Designing a nanobody against a tryptophan repeat gene family protein

The site on this tryptophan repeat gene family protein poses a problem of mixed chemistry. Its helices and loops set aromatic and aliphatic side chains beside amides and charges, so a binder must cover greasy surface without leaving polar groups stranded.

Target sequence: MEMNKLIELGKWSEISIIENLSEEFMDKYQYQLDWGYICQAQNLSENFMRSHENKMVWNFISKYQNLTESFINDYQNKLNWDLISMYQNLSKINIEKFKHKLNWKLISQYQNMSESFKNKYENKINWKLFEKFNKNKK

Starting nanobody: QVQLQESGGGLVQAGGSLRLSCAASGTTFGVVAMGWYRQAPGKEREFVATITRNGRTRYADSVKGRFTISRDNAKNTVYLQMNSLKPEDTAVYYCAVEGFLSLGFDYWGQGTQVTVSS

Predicted complex (target, then binder):
Amino acid sequence: MEMNKLIELGKWSEISIIENLSEEFMDKYQYQLDWGYICQAQNLSENFMRSHENKMVWNFISKYQNLTESFINDYQNKLNWDLISMYQNLSKINIEKFKHKLNWKLISQYQNMSESFKNKYENKINWKLFEKFNKNKK
Amino acid sequence: QVQLQESGGGLVQAGGSLRLSCAASGTTFGVVAMGWYRQAPGKEREFVATITRNGRTRYADSVKGRFTISRDNAKNTVYLQMNSLKPEDTAVYYCAVEGFLSLGFDYWGQGTQVTVSS
């Protein structure tokens, strides 16, 4: 179904999951769009997320959006630290700054850790969980 | 009701390739995440790969560099290209999907057997 027809019919949940909606479009229709679906389906820039922070579903942002350290720092009290620990690329984050907020059991289960990361955080990593979920990479 | 149709499993020699596919039907909006898990005899089900609707991928360390996950959102179909197969990859492979407005995998396929002979 064409975009103009979906808009006429008011099918905003379907529109919200269309691939690669522009940020201009999402801003124009921000009061009609379904922001739960947007946060899961779209790639959102950090500037866009900052300018629409009251529309963000922060669990979905934590899980589905690629976040920089500066964004994580600025929104650390809104973000879900379990979901960050499971799904964000921790190589791009100053781990020392956030190590008390991170869930090391979830990191040990979900993250692909480099040898240097494993060596540096040996005492934080749950090695039993790591072995269980990351068997024999050889 | 979301229904999953897996295909592409079979018997292959070590070093060979297979391509799994899984089509999801019975959803109006499609699914937010799709993935593959596997279970070898006598072992727990383990994560293989996932892909989200916005294109983020994640792989188990044991398959990284050998397996590639992709999806066709128009067909609600996820694919797993498995290259450089090893006997250790022998398992039943399960398709899993996560619906919108959920945080976990809600629907699972019945599985397809992959057997890698030495």

Residues are numbered sequentially along each chain, without an antibody numbering scheme. All structures and binding outcomes here are computational estimates, and none has been measured. Each mutant is compared with the working design, the best one so far, and substitutions are always in the nanobody.

The first mutant combines Arg56Glu in CDR2 with Ser102Phe in CDR3. Arg56 hydrogen-bonds to the target's Asn66 and the backbone of Lys63 and Tyr87, while the Ser102 backbone bonds to target Gln40. The pair is predicted to impair binding severely, and no reliable complex emerges. Glutamate cannot donate hydrogen bonds to backbone carbonyls as arginine does, which may explain part of the loss.

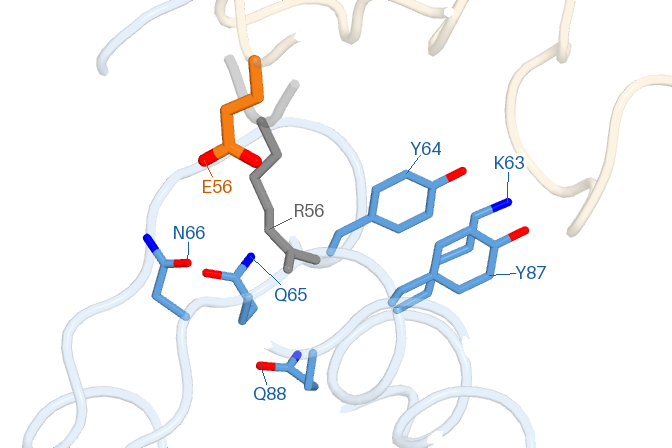
Arg56Glu near target Lys63, Asn66 and Tyr87, with the old side chain gray, the new one orange and target residues blue. Each close-up shows one of several predicted models, with close polar atoms joined by dashes; only those that persist from model to model count as bonds in the text.

Val32Ile in CDR1 is tried with Ser102Phe. Val32 rests against the target's Gln40 and Tyr64, and Ser102 also meets Gln40. Binding is predicted to be impaired, with no dependable placement of the nanobody. Both substitutions add hydrophobic bulk around a polar amide, which may suit it poorly.

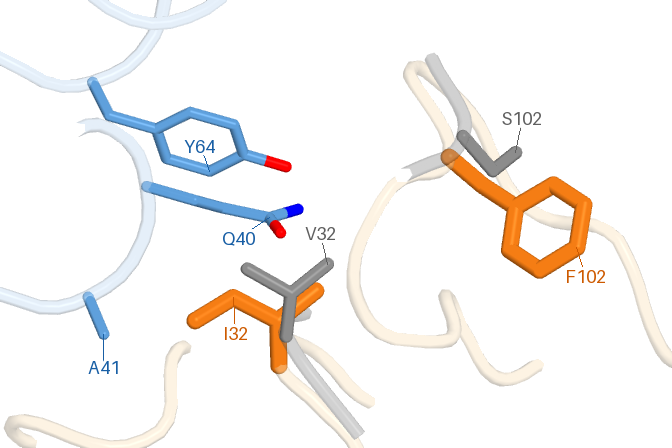
Val32Ile and Ser102Phe with target Gln40, Ala41 and Tyr64.

Thr28Asn alters a CDR1 residue with no stable contact, while Phe100Tyr alters the CDR3 ring lying against target Ile17, Tyr37, Gln40 and Ala41. Together they are predicted to impair binding greatly. The bound arrangement is uncertain, but the added hydroxyl may be hard to accommodate in this largely nonpolar patch.

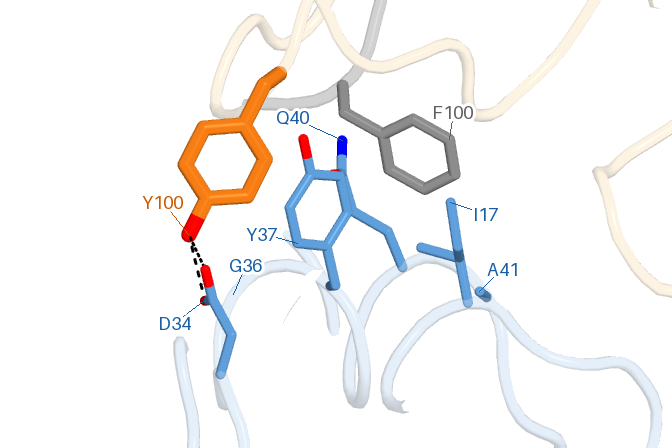
Phe100Tyr with target Ile17, Tyr37, Gln40 and Ala41.

Phe100His changes the same ring, and Leu103Gln replaces a CDR3 leucine that contacts target Asn59 and Phe60 and bonds to Lys63 through its backbone. A large impairment of binding is predicted, without a trustworthy structure. Making both side chains more polar probably sacrifices hydrophobic burial.

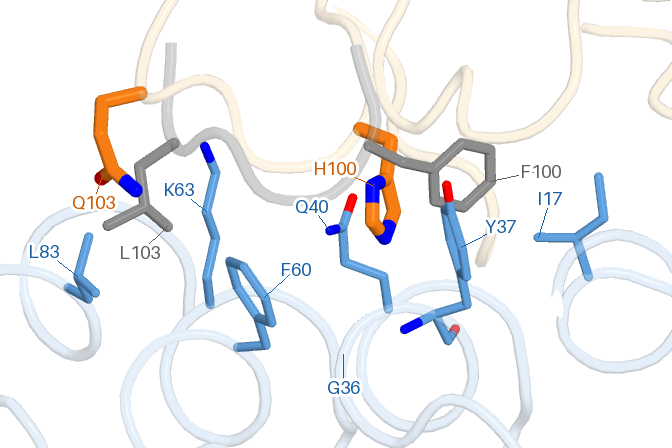
Phe100His and Leu103Gln with target Ile17, Tyr37, Phe60 and Lys63.

Phe100Tyr is next paired with Leu101Val. Beside the patch that Phe100 covers, Leu101 touches target Gly36, Tyr37 and Phe60, and its backbone bonds to Gln40. This mutant is predicted to impair binding and has no settled position on the target. The hydroxyl is again suspect, though valine's branching could also constrain the loop.

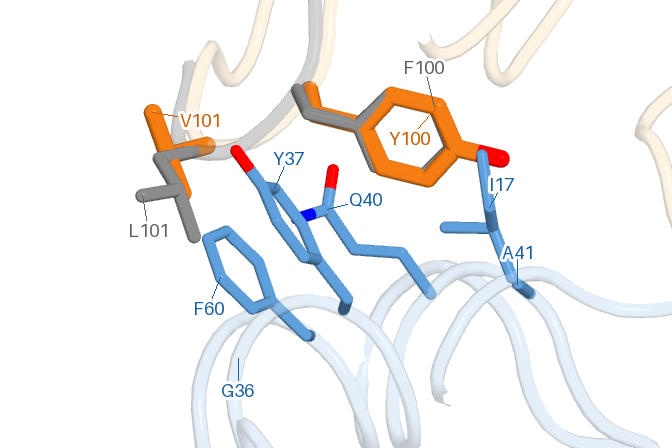
Phe100Tyr and Leu101Val with target Tyr37, Gln40 and Phe60.

Val32His, Arg58Trp and Leu103Gln span all three CDRs. On the target, Val32 meets Gln40 and Tyr64, Arg58 bonds to the Tyr110 backbone, and Leu103 lies against Asn59 and Phe60. The combination is predicted to impair binding sharply. With no credible complex to inspect, the cause cannot be assigned.

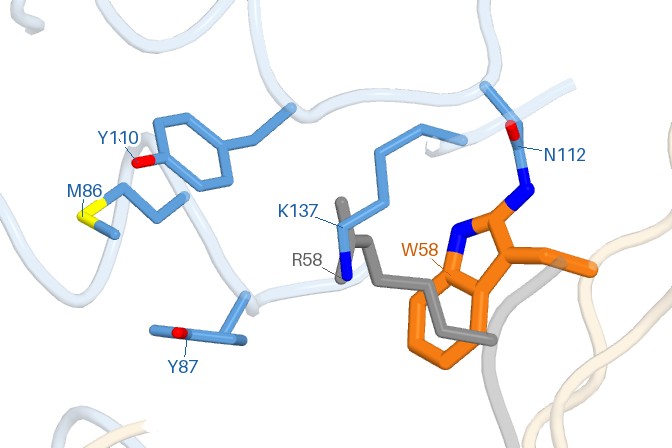
Arg58Trp with target Met86, Tyr87 and Tyr110.

Ala33Thr in CDR1 joins Thr52Ala and Gly55Arg in CDR2. Only Thr52 has a steady contact beforehand, with target Tyr64. These substitutions are predicted to improve binding, and all three enter the working design. Arg55 forms a salt bridge with target Glu19, Ala52 keeps the Tyr64 contact, and Thr33 grazes that ring. The nanobody's Leu103 also reaches target Leu83. The new charge pair is a plausible contributor, although it is not tested alone.

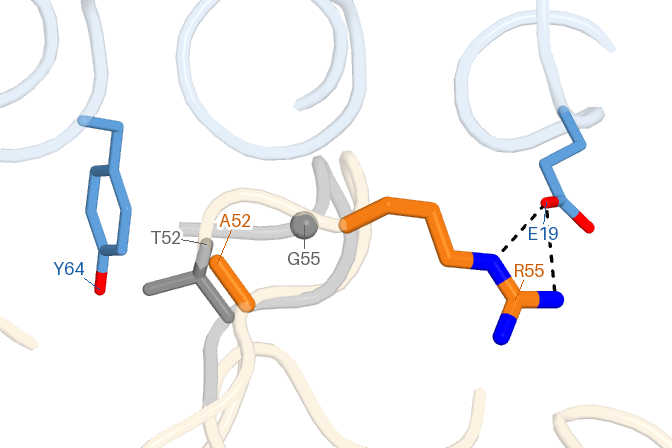
Thr52Ala and Gly55Arg with target Glu19 and Tyr64.

Glu98Tyr, Leu101His and Leu103Tyr put three rings into CDR3. Glu98 makes a salt bridge with target Lys63 and a hydrogen bond to Tyr64, while both leucines touch target Phe60. Predicted binding is heavily impaired, and the complex cannot be modelled with confidence. Lost charge pairing and crowding are both possible causes.

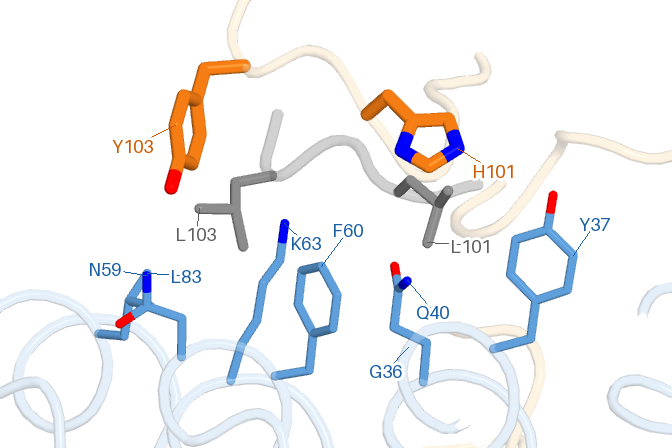
Leu101His and Leu103Tyr with target Tyr37, Phe60 and Leu83.

Thr33Tyr and Arg58Trp replace a threonine that skims target Tyr64 and an arginine that now leans on target Tyr87. They are predicted to impair binding substantially, leaving no convincing bound structure. The two large rings may be difficult to fit together.

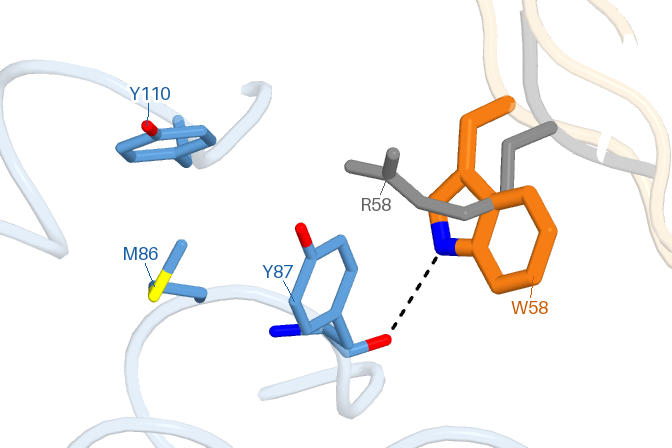
Arg58Trp with target Met86, Tyr87 and Tyr110.

Gly99Leu and Leu101Gly move a leucine along CDR3. Gly99 only brushes target Gln40, whereas Leu101 bonds to it through the backbone and contacts Gly36, Tyr37 and Phe60. The exchange is predicted to improve binding and is carried forward. Gly101 retains the backbone bond, Leu99 makes only light contact with Gln40, and the nanobody's Phe29 gains target Tyr37. The leucine contacts at 101 thus appear dispensable, and glycine may let the loop settle more comfortably.

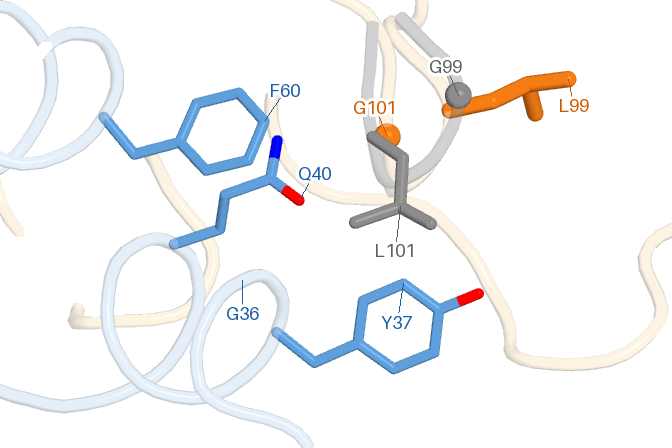
Leu101Gly and Gly99Leu with target Gly36, Tyr37, Gln40 and Phe60.

Asn54Thr and Arg55Gly alter neighbours in CDR2. Asn54 touches target Gln42 and hydrogen-bonds to Asn43 and the Tyr64 backbone, while Arg55 pairs with Glu19. The mutant is predicted to impair binding. Thr54 lies against target Ala41, Gln42 and Asn43 without those hydrogen bonds, and Gly55 loses the salt bridge, suggesting that close contact alone does not replace polar pairing here.

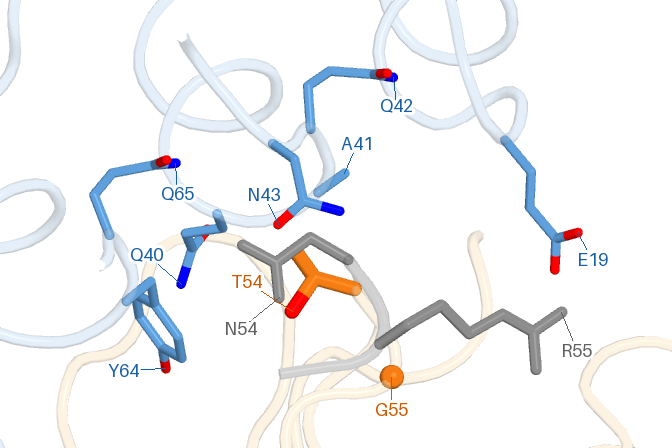
Asn54Thr and Arg55Gly with target Glu19, Asn43 and Tyr64.

Glu98Gln neutralizes the partner of target Lys63 and Tyr64, and Gly104Tyr enlarges a CDR3 residue at the fringe of Lys63. The prediction is impaired binding. Gln98 hydrogen-bonds to both partners but cannot form the salt bridge, and Tyr104 finds no lasting contact. The nanobody's Phe29 also loses Tyr37, and Ser102 its bond to Gln40. Either the missing charge or a disturbed loop could be responsible.

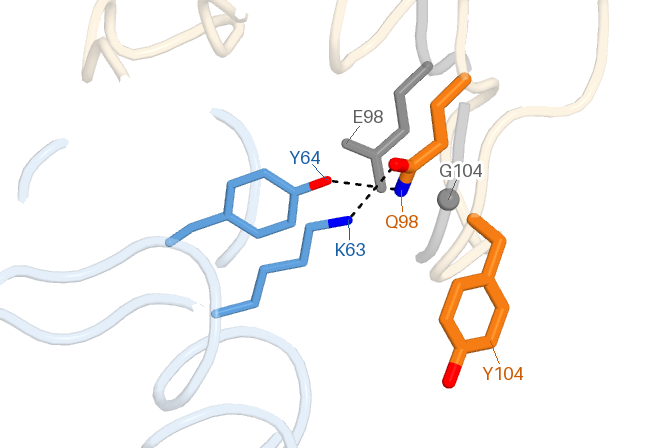
Glu98Gln and Gly104Tyr with target Lys63 and Tyr64.

Val32Asn changes the residue against target Gln40 and Tyr64, and Phe105Pro changes a CDR3 residue with no persistent contact. Binding is predicted to improve, so both join the working design. Asn32 hydrogen-bonds to both target residues while staying against Tyr64, and Pro105 remains off the interface. Elsewhere, the nanobody's Asn54, Arg56 and Asp61 gain contacts, while Arg53 and Ser102 lose hydrogen bonds and Leu103 leaves target Phe60. A small amide seems well matched to its polar neighbours, though proline may also help by stiffening CDR3.

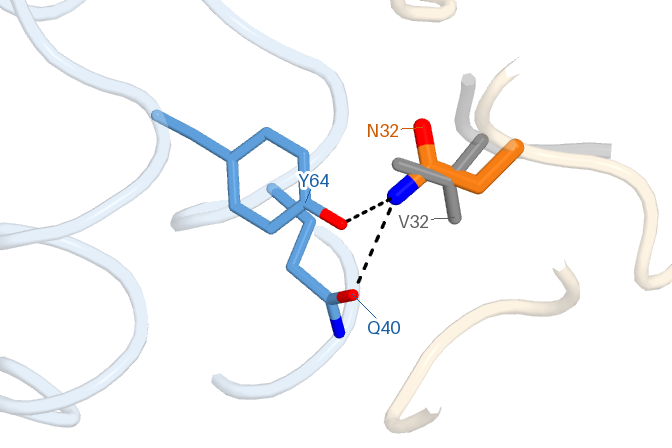
Val32Asn with target Gln40 and Tyr64.

Arg58Tyr and Phe100Pro replace the arginine on target Tyr87 and the ring covering Ile17, Tyr37, Gln40 and Ala41. They are predicted to impair binding markedly. Tyr58 makes no stable contact, and Pro100 just grazes Tyr37 and Gln40. The nanobody's Asp61 gains a salt bridge to target Lys137, but other contacts disappear, including the bond from framework Asn73 to target Glu19. Uncovering the hydrophobic patch is a likely cost.

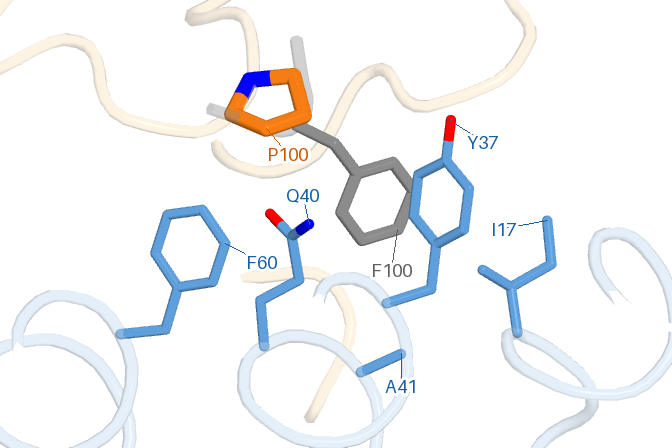
Phe100Pro with target Ile17, Tyr37, Gln40 and Ala41.

Ala52Arg and Arg58Asn change the residues resting on target Tyr64 and Tyr87, respectively. A steep impairment of binding is predicted, and the docking is unreliable. Position 52 has accommodated alanine and threonine, so arginine may be too large, although shortening residue 58 could matter too.

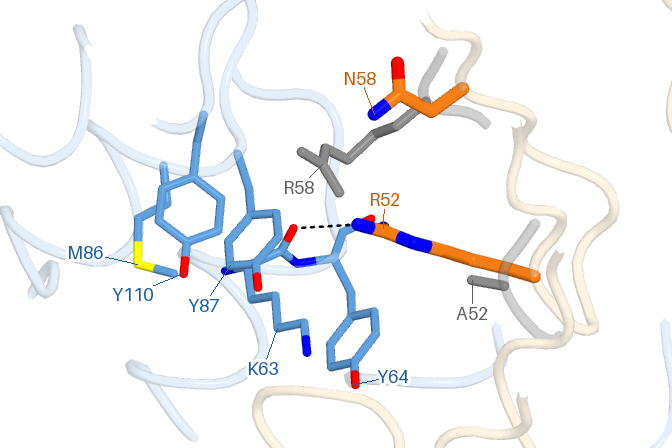
Ala52Arg and Arg58Asn with target Tyr64 and Tyr87.

Arg58Trp and Phe100Val revisit the contacts with target Tyr87 and the patch around Ile17. This pair is predicted to impair binding. Trp58 lies against Tyr64 and Tyr87 and bonds to the Tyr87 backbone, so tryptophan can fit here. The nanobody's Thr33 and Arg56 gain hydrogen bonds, while Ser102 loses one to target Lys63. Val100 keeps Tyr37 and Gln40 but misses Ile17 and Ala41, which may outweigh the gains.

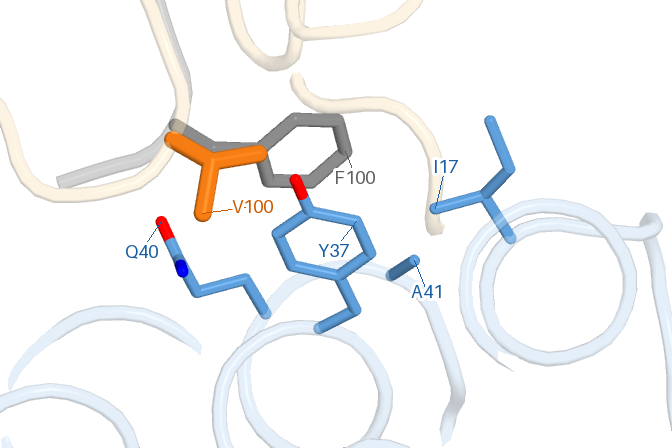
Phe100Val with target Ile17, Tyr37, Gln40 and Ala41.

Asn32Asp charges the amide that bonds to target Gln40 and Tyr64, while Leu103Phe enlarges a residue now in light contact with Lys63, Leu83 and Tyr87. Binding is predicted to be strongly impaired, with no dependable complex. Aspartate lacks the amide's hydrogen-bond donor and is costly to bury, and phenylalanine may crowd its surroundings.

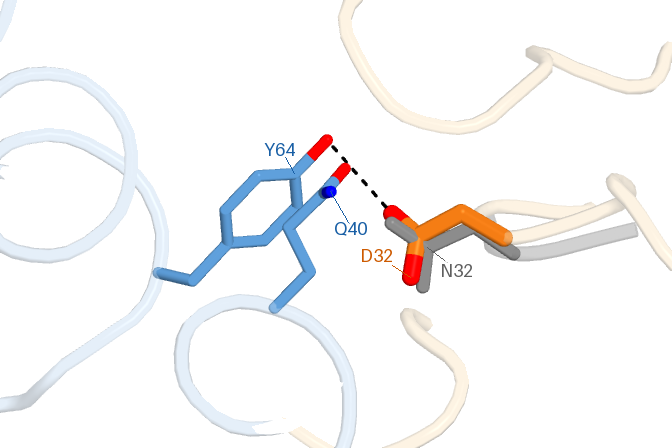
Asn32Asp with target Gln40 and Tyr64.

Asn54Thr and Phe100Val replace the amide bonded to target Asn43 and Tyr64 and the ring reaching Ile17 and Ala41. Together they are predicted to impair binding severely. No reliable structure results, but each substitution shed contacts in an earlier mutant, and those losses may compound.

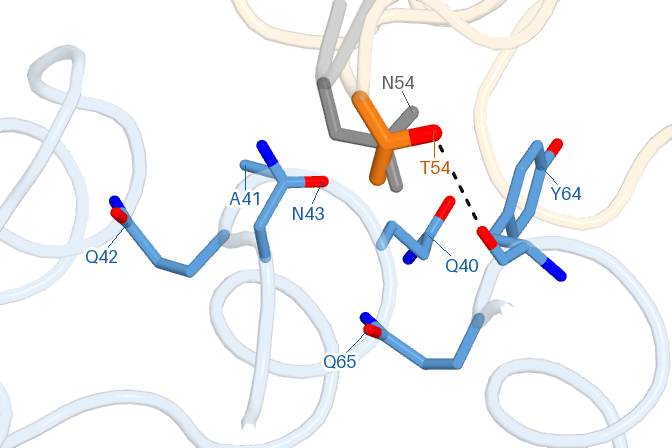
Asn54Thr with target Ala41, Gln42, Asn43 and Tyr64.

The best design overall carries Val32Asn, Ala33Thr, Thr52Ala, Gly55Arg, Gly99Leu, Leu101Gly and Phe105Pro. It is predicted to improve binding greatly over the start, with a confidently modelled interface.

Final nanobody: QVQLQESGGGLVQAGGSLRLSCAASGTTFGVNTMGWYRQAPGKEREFVATIARNRRTRYADSVKGRFTISRDNAKNTVYLQMNSLKPEDTAVYYCAVELFGSLGPDYWGQGTQVTVSS

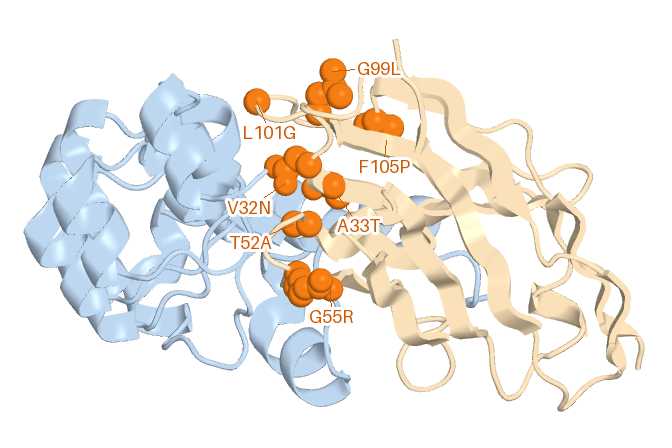
The final complex, with the target pale blue, the nanobody pale orange and side chains that differ from the start as orange spheres.

Because substitutions always come in groups, the preferences at single positions remain inferences. The predictions favor phenylalanine at nanobody position 100, covering the target's Ile17, Tyr37, Gln40 and Ala41, with Phe29 sharing Ile17 and Tyr37. Around target Gln40, Asn43 and Tyr64, they favor neutral amides at 32 and 54, a small residue at 52, and glycine at 101 with its backbone bond intact. They also favor Arg55 opposite target Glu19, Glu98 opposite Lys63, Arg56 bonding to Asn66 and the nearby backbone, and Arg58 against Tyr87.

The changes to avoid, on these predictions, are smaller or more polar residues at 100, acids at 32 or 56, threonine at 54, loss of charge at 55 or 98, glutamine at 103, and added aromatic bulk at 102 to 104.